# Reading substitutions in a minibinder for serine acetyltransferase

The starting design was a 79-residue helical minibinder set against the strands and loops of a bacterial serine acetyltransferase.

Target sequence: MLEHYGLGVVIHPNVTIGNNVRIYQHVTVAVRSAIGSPHRIYIGNNVLIGAGAVIVSPENQGLSIGDNVKIGANAVVTKDVPSDTTVVGVPAIPIARTTSI

Starting design: SSSMNYSPDEAEILAVARAIILMERAGVKDEGLRNMIRDLSKELFGKFSEKELIERIKEQYSEEETELAIEEMKEAAAQ

Structure prediction before any mutation:
Amino acid sequence: MLEHYGLGVVIHPNVTIGNNVRIYQHVTVAVRSAIGSPHRIYIGNNVLIGAGAVIVSPENQGLSIGDNVKIGANAVVTKDVPSDTTVVGVPAIPIARTTSI
Amino acid sequence: SSSMNYSPDEAEILAVARAIILMERAGVKDEGLRNMIRDLSKELFGKFSEKELIERIKEQYSEEETELAIEEMKEAAAQ
């Protein structure tokens, strides 16, 4: 199903996004890198990115968001998020691992 | 719906602006985030005028939010 991404979603061209990713309004994904840098942000499968969240890579590094991750609304993510994890807040920190039955 | 890829610089401009807005509203004083904001603000003011930054940020955010972001970016870049 094609998800409706909210108004104001901004995604850097060096971002790779997996399948079944839901991105709500005003989410910003930015790669901090010099022109021509190979660094990328990778977003895995079955990811939910809450409204107003920011994902920004460290200086001259990539950043990975694992599979089955939930990023809380208005969270600021500056570090890798392991698979099956929910992160919230400013800066984003884990509150519990996302589990499946 | 509007979802698009932006240039590398536009994504950075909007990311730092949003991070500032969120930090101020949450009352957070995280050293890592402050360092990120300082470094990005210095870089962006090296590439763009204040007017250009205002124009890019206000496309996404209210006048009040834009003013907050710009004031904080200027302060951070001066450090």

Its first helix lay along the target from Val10 and His12 to Asn74 and Val76, with binder Arg18 hydrogen bonding to Asn74 and the Gly52 backbone. The following loop rested on target Val90 and Pro91. In the second helix, Asp39 formed a salt bridge with target Arg32.

All structures and changes in binding described here were computed, and none was checked by experiment. Each mutant was made from, and compared with, the best design at that point, called the template. Substitutions were always in the binder.

## Glu12 to Met, Leu22 to Asn and Leu40 to Ile

In the first helix, Glu12 only grazed the target's Ala30 to Ser33, while Leu22 lay against its Asn74 and Val76. Leu40, in the second helix, touched target Arg32.

The mutant was predicted to bind better and became the template. Met12 settled against target Ala30, Val31, Arg32 and Val56, Asn22 hydrogen bonded to the backbone of Gly52 and Asn74, and Ile40 kept the Arg32 contact. Binder Ala15, Ala19 and Ala26 also reached target Thr28, Val76 and Val90, respectively. A greasy side chain on a largely nonpolar patch and an amide beside exposed backbone both make chemical sense, but their effects were not separated.

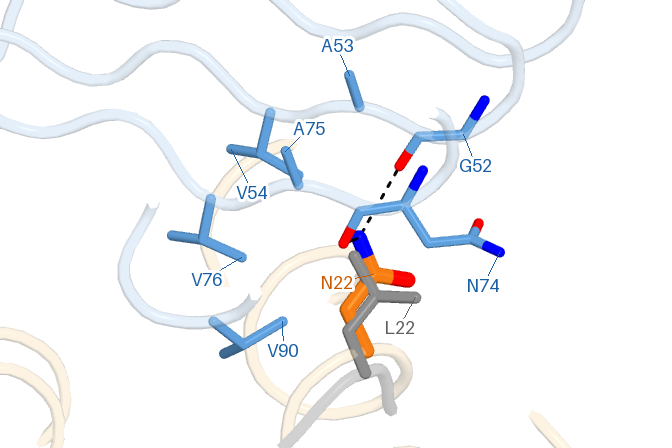
Leu22 to Asn near target Gly52, Asn74 and Val76, with the old side chain gray, the new one orange and target residues blue. Here and below, any dashes link polar atoms that lie close in one sampled model; the text follows the consensus of the predictions, so the two can differ.

## Ser2 to Leu

Ser2, in the binder's N-terminal tail, had no lasting contact with the target.

Predicted binding was about the same, and the template stayed. Leu2 merely brushed target Tyr5, probably burying too little surface to matter.

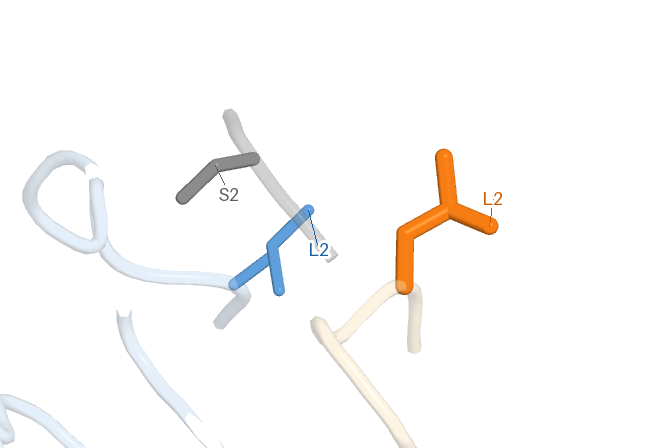
Ser2 to Leu beside the target's Leu2, with the old binder superimposed on the new pose.

## Ser1 to Gly, Ser7 to Gln and Asp30 to Gly

Ser1 and Ser7 lightly touched target Tyr5 and Pro13, respectively. Asp30, in the loop after the first helix, rested on target Pro91.

This mutant was predicted to bind worse and was dropped. Gly1 and Gln7 made no consistent contacts, and Gly30 only skimmed target Val90 and Pro91. Binder Ala26 lost Val90, although Arg18 gained a hydrogen bond to the target's His26 backbone. Glycine may have loosened the loop, but the other substitutions could have contributed.

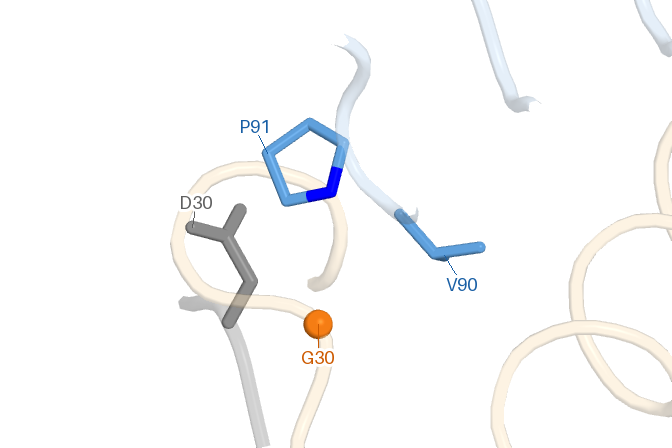
Asp30 to Gly beside target Val90 and Pro91.

## Asn22 to Asp and Lys47 to Arg

Asn22 hydrogen bonded to the target backbone at Gly52 and Asn74. Lys47, in the second helix, was only just in reach of target Ile35.

The prediction was for worse binding, so the template was kept. Asp22 touched target Asn74 and Val76 without either backbone bond, and Arg47 made no lasting contact. A new hydrogen bond from binder Arg25 to Asn74 apparently did not compensate. Aspartate resembles asparagine in shape but normally cannot donate a hydrogen bond, a plausible cause of the loss.

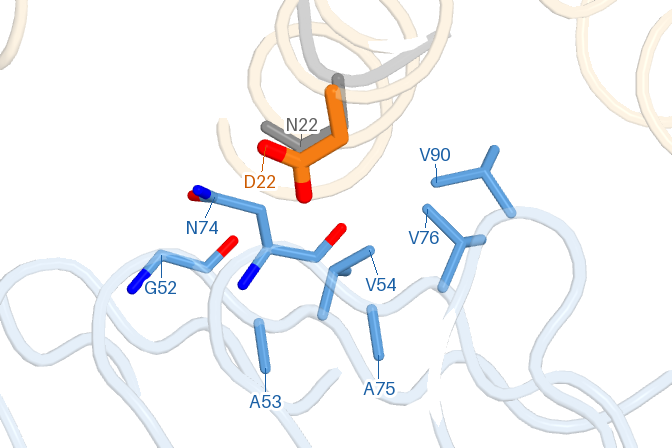
Asn22 to Asp near target Gly52, Asn74 and Val76.

## Ser3 to Trp and Ala15 to Arg

Ser3, in the tail, had no regular partner. Ala15, in the first helix, sat against target Thr28.

The pair was predicted to bind far worse and was discarded. The complex could not be modelled reliably, so no new contacts could be read. Arginine may have been too large for the space alanine occupied, though Trp3 could not be ruled out.

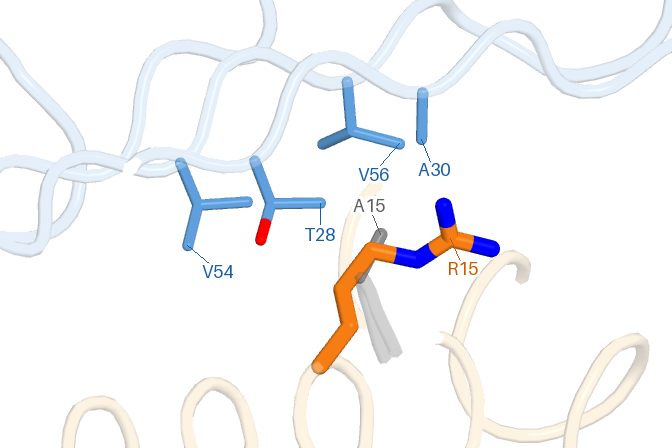
Ala15 to Arg near target Thr28, Ala30, Val54 and Val56.

## Arg18 to Phe

In this template, Arg18 in the first helix lay against target Val54.

Far worse binding was predicted, and the template stood. Phe18 touched target His26, Thr28 and Val54, while binder Ala15 lost Thr28. Wider contact thus brought no benefit. The ring could not offer the hydrogen bonds arginine had made in the starting design, which suggested that this site favored a long, polar side chain.

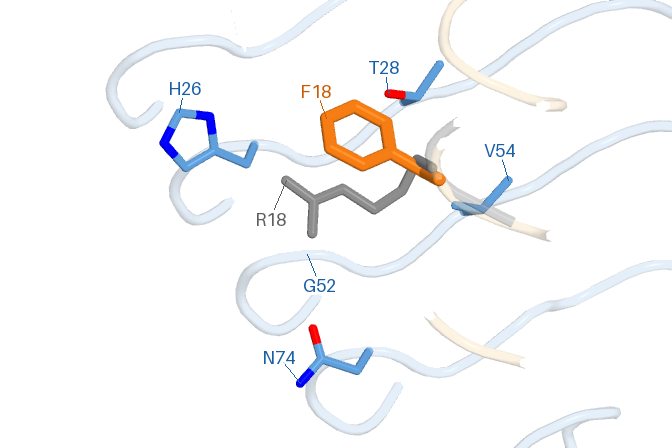
Arg18 to Phe among target His26, Thr28, Gly52, Val54 and Asn74.

## Met12 to Trp

Met12 nestled against target Ala30, Val31, Arg32 and Val56.

With tryptophan, the binder was predicted to bind far worse, so methionine stayed. Trp12 hydrogen bonded to the target's Val31 backbone and touched Arg32 and Ser33, but missed Ala30 and Val56. The rigid indole probably could not enter the nonpolar space that flexible methionine reached.

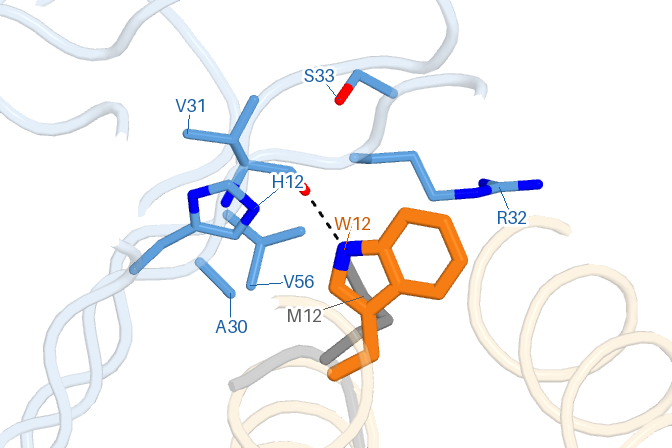
Met12 to Trp near target Ala30, Val31, Arg32, Ser33 and Val56.

## Val28 to Ser

Val28, in the loop after the first helix, leaned on target Val90.

This mutant was predicted to bind better and became the template. Ser28 stayed against Val90 and added a hydrogen bond to its backbone. That bond was the likely benefit of this lone substitution: even a hydrophobic target residue offers polar backbone atoms.

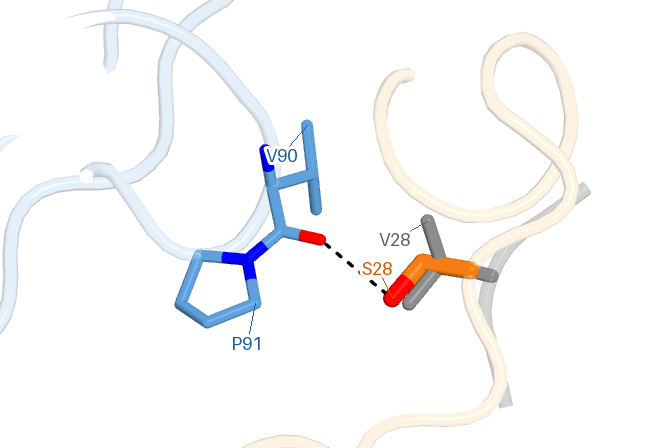
Val28 to Ser beside target Val90 and Pro91.

## Leu14 to Trp and Ser28 to Ile

Leu14, in the first helix, covered target Val10, and Ser28 held its hydrogen bond to the target's Val90 backbone.

Together the substitutions were predicted to make binding far worse, and neither was kept. Trp14 still touched Val10, and Ile28 touched Val90 without the hydrogen bond. Losing that bond fitted the earlier comparison of valine with serine, though tryptophan's bulk may have added to the cost.

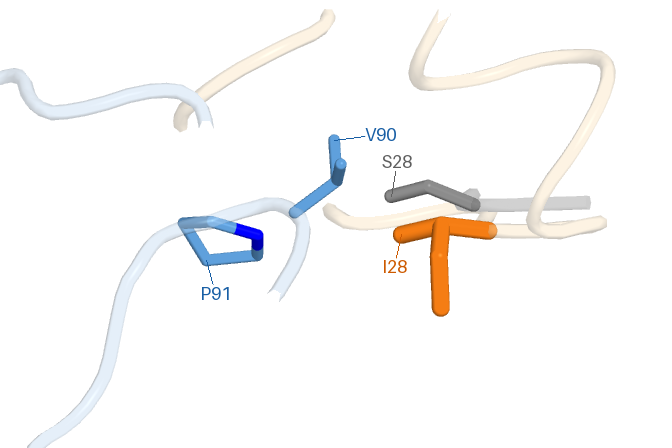
Ser28 to Ile beside target Val90 and Pro91.

## Pro8 to His and Met12 to Tyr

Pro8, at the start of the first helix, rested on target His12. Met12 contacted target Ala30, Arg32 and Val56.

The mutant was predicted to bind worse and was set aside. His8 hydrogen bonded to target His12 and the Ser33 backbone and reached Ile35, but Tyr12 retained only Arg32. As with tryptophan, an aromatic ring missed Ala30 and Val56, which may have outweighed any gain from histidine.

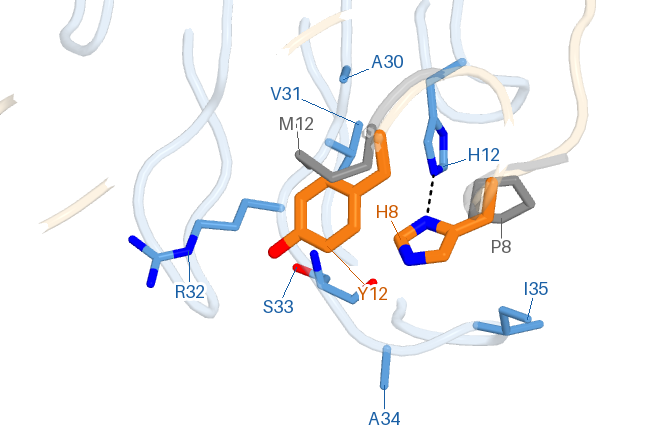
Pro8 to His and Met12 to Tyr near target His12 and the stretch from Ala30 to Ile35.

## Asn5 to Met

Asn5, in the tail, made no persistent contact with the target.

No real change in binding was predicted, and the template remained. Met5 reached target Pro13, but a contact from a presumably mobile tail seemed to be worth little.

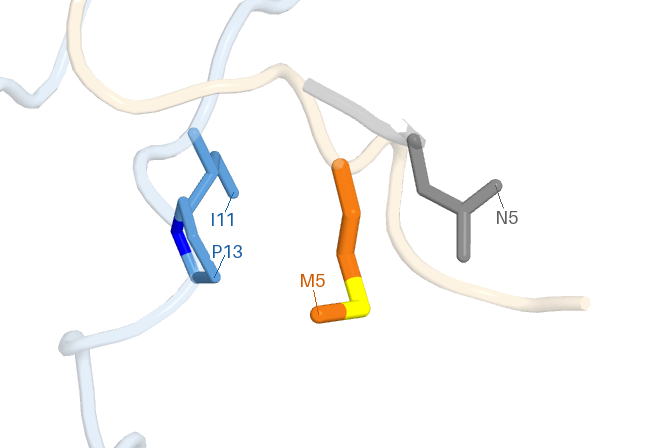
Asn5 to Met near target Ile11 and Pro13, with the old binder superimposed on the new pose.

## Asn5 to Leu and Met12 to Gln

Asn5 again had no stable partner, while Met12 lay against target Ala30, Arg32 and Val56.

Binding was predicted to be worse, and the mutant was dropped. Leu5 met target Ile11, but Gln12 only grazed Ala30 and Arg32, and binder Arg18 no longer rested on target Gly52. Since methionine at position 5 had been neutral, Gln12 was the likelier cause. Glutamine has roughly methionine's length, but its polar tip is poorly suited to a nonpolar patch.

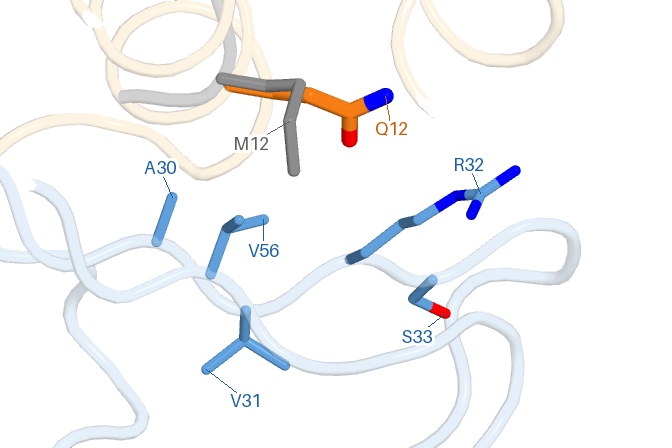
Met12 to Gln near target Ala30, Arg32 and Val56.

## Ser3 to Asn and Leu14 to Met

Ser3 had no regular contact with the target, and Leu14 lay over its Val10.

The combination was predicted to bind better and became the template. Asn3 remained unengaged, Met14 kept the Val10 contact, and binder Ala15 lost target Thr28. Methionine may have fitted Val10 more comfortably, but the contacts did not explain the gain.

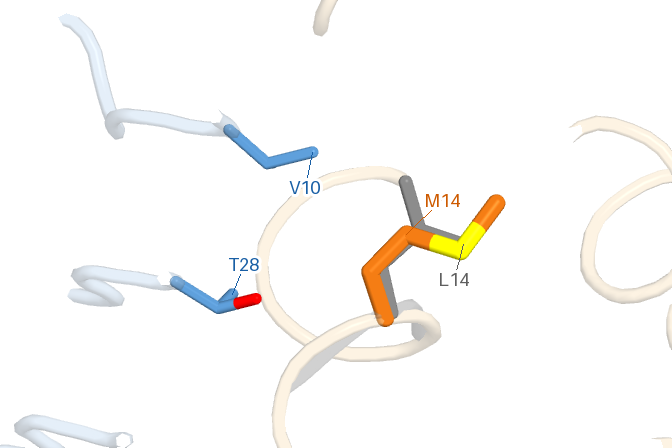
Leu14 to Met near target Val10 and Thr28.

## Arg18 to Gly, Ser28 to Asn and Ile40 to Leu

Arg18 lay against target Gly52 and Val54 and hydrogen bonded to Asn74 and the Gly52 backbone. Ser28 bonded to the target's Val90 backbone, and Ile40 touched its Arg32.

This mutant was predicted to bind far worse and was discarded. Asn28 and Leu40 preserved their predecessors' contacts, whereas Gly18 lost the hydrogen bonds and scarcely reached Val54. Removing arginine was therefore the likeliest cause, and glycine may also have weakened the helix.

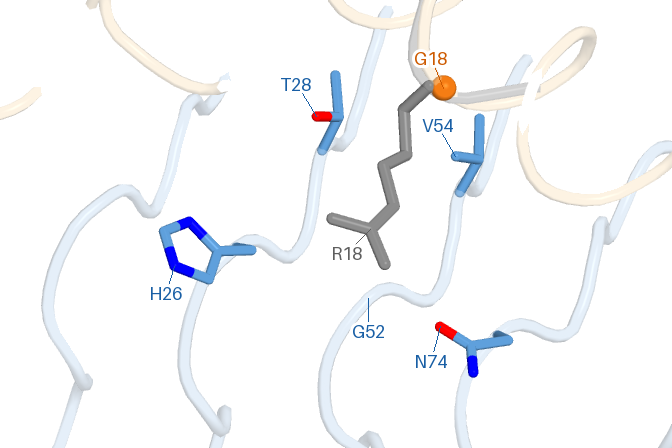
Arg18 to Gly near target Gly52, Val54 and Asn74.

## Pro8 to Ala, Asn22 to Ser and Ala26 to Pro

Pro8 touched target His12 and Pro13, Asn22 bonded to the target's Gly52 and Asn74 backbone, and Ala26, late in the first helix, met target Val90.

The prediction was far worse binding, leaving the template in place. Ala8 kept only His12, Ser22 lost the backbone bonds, and Pro26 had no lasting contact. Binder Ser28 and Leu33 also came away from target Val90 and Pro91, respectively. Serine was probably too short, and proline may have distorted the helix end and following loop.

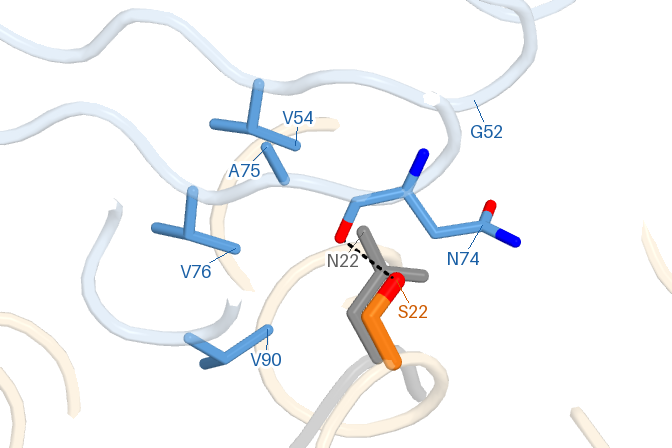
Asn22 to Ser near target Gly52, Asn74 and Val90.

## Arg18 to Ala and Asp30 to Lys

Arg18 hydrogen bonded to target Asn74 and the Gly52 backbone, while Asp30 rested on target Pro91.

The mutant was predicted to bind far worse and was not kept. Lys30 still touched Pro91, but Ala18 only brushed target Thr28 and Val54, and binder Met12 lost target Ala30. Alanine suits helices, so this pointed to the missing arginine side chain, although the charge reversal at position 30 was not tested alone.

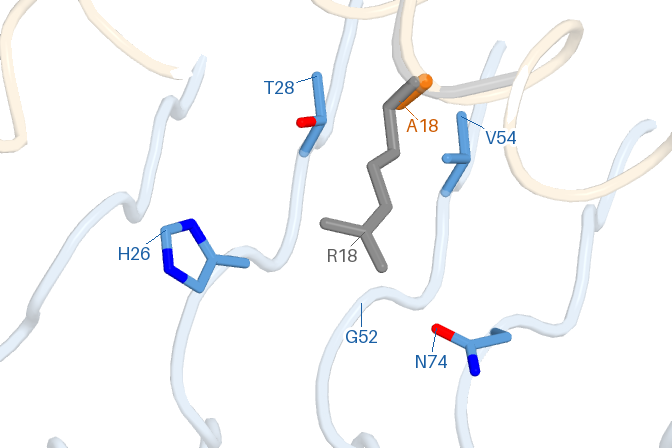
Arg18 to Ala near target Thr28, Gly52, Val54 and Asn74.

## The final design and what the target favors

The best design overall carried Ser3 to Asn, Glu12 to Met, Leu14 to Met, Leu22 to Asn, Val28 to Ser and Leu40 to Ile. It was predicted to bind far better than the starting design, with a confidently modelled interface.

Final design: SSNMNYSPDEAMIMAVARAIINMERAGSKDEGLRNMIRDISKELFGKFSEKELIERIKEQYSEEETELAIEEMKEAAAQ

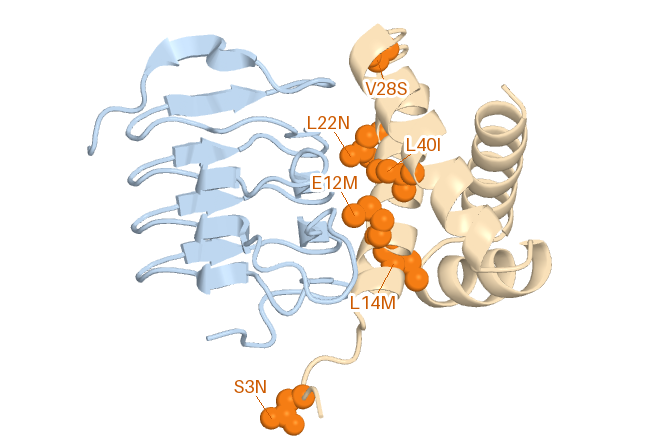
The final complex, with the target pale blue, the binder pale orange and side chains that differ from the start as orange spheres.

The predictions favored polar side chains that reached the target's backbone: Arg18 and Asn22 at target Gly52 and Asn74, and Ser28 at target Val90. They also favored flexible nonpolar side chains, with Met12 against target Ala30 and Val56 and, less certainly, Met14 over target Val10. Binder Leu33 and Met36, and the salt bridge from Asp39 to target Arg32, supported the modelled interface but were never varied.

The clearest things to avoid were replacing Arg18, placing an aromatic or polar residue at position 12, and giving up the hydrogen bonds at positions 22 and 28. Evidence from combined substitutions also argued for keeping Ala15 small, proline out of position 26 and glycine out of position 30. Hydrophobic additions at tail positions 2 and 5 brought no predicted benefit.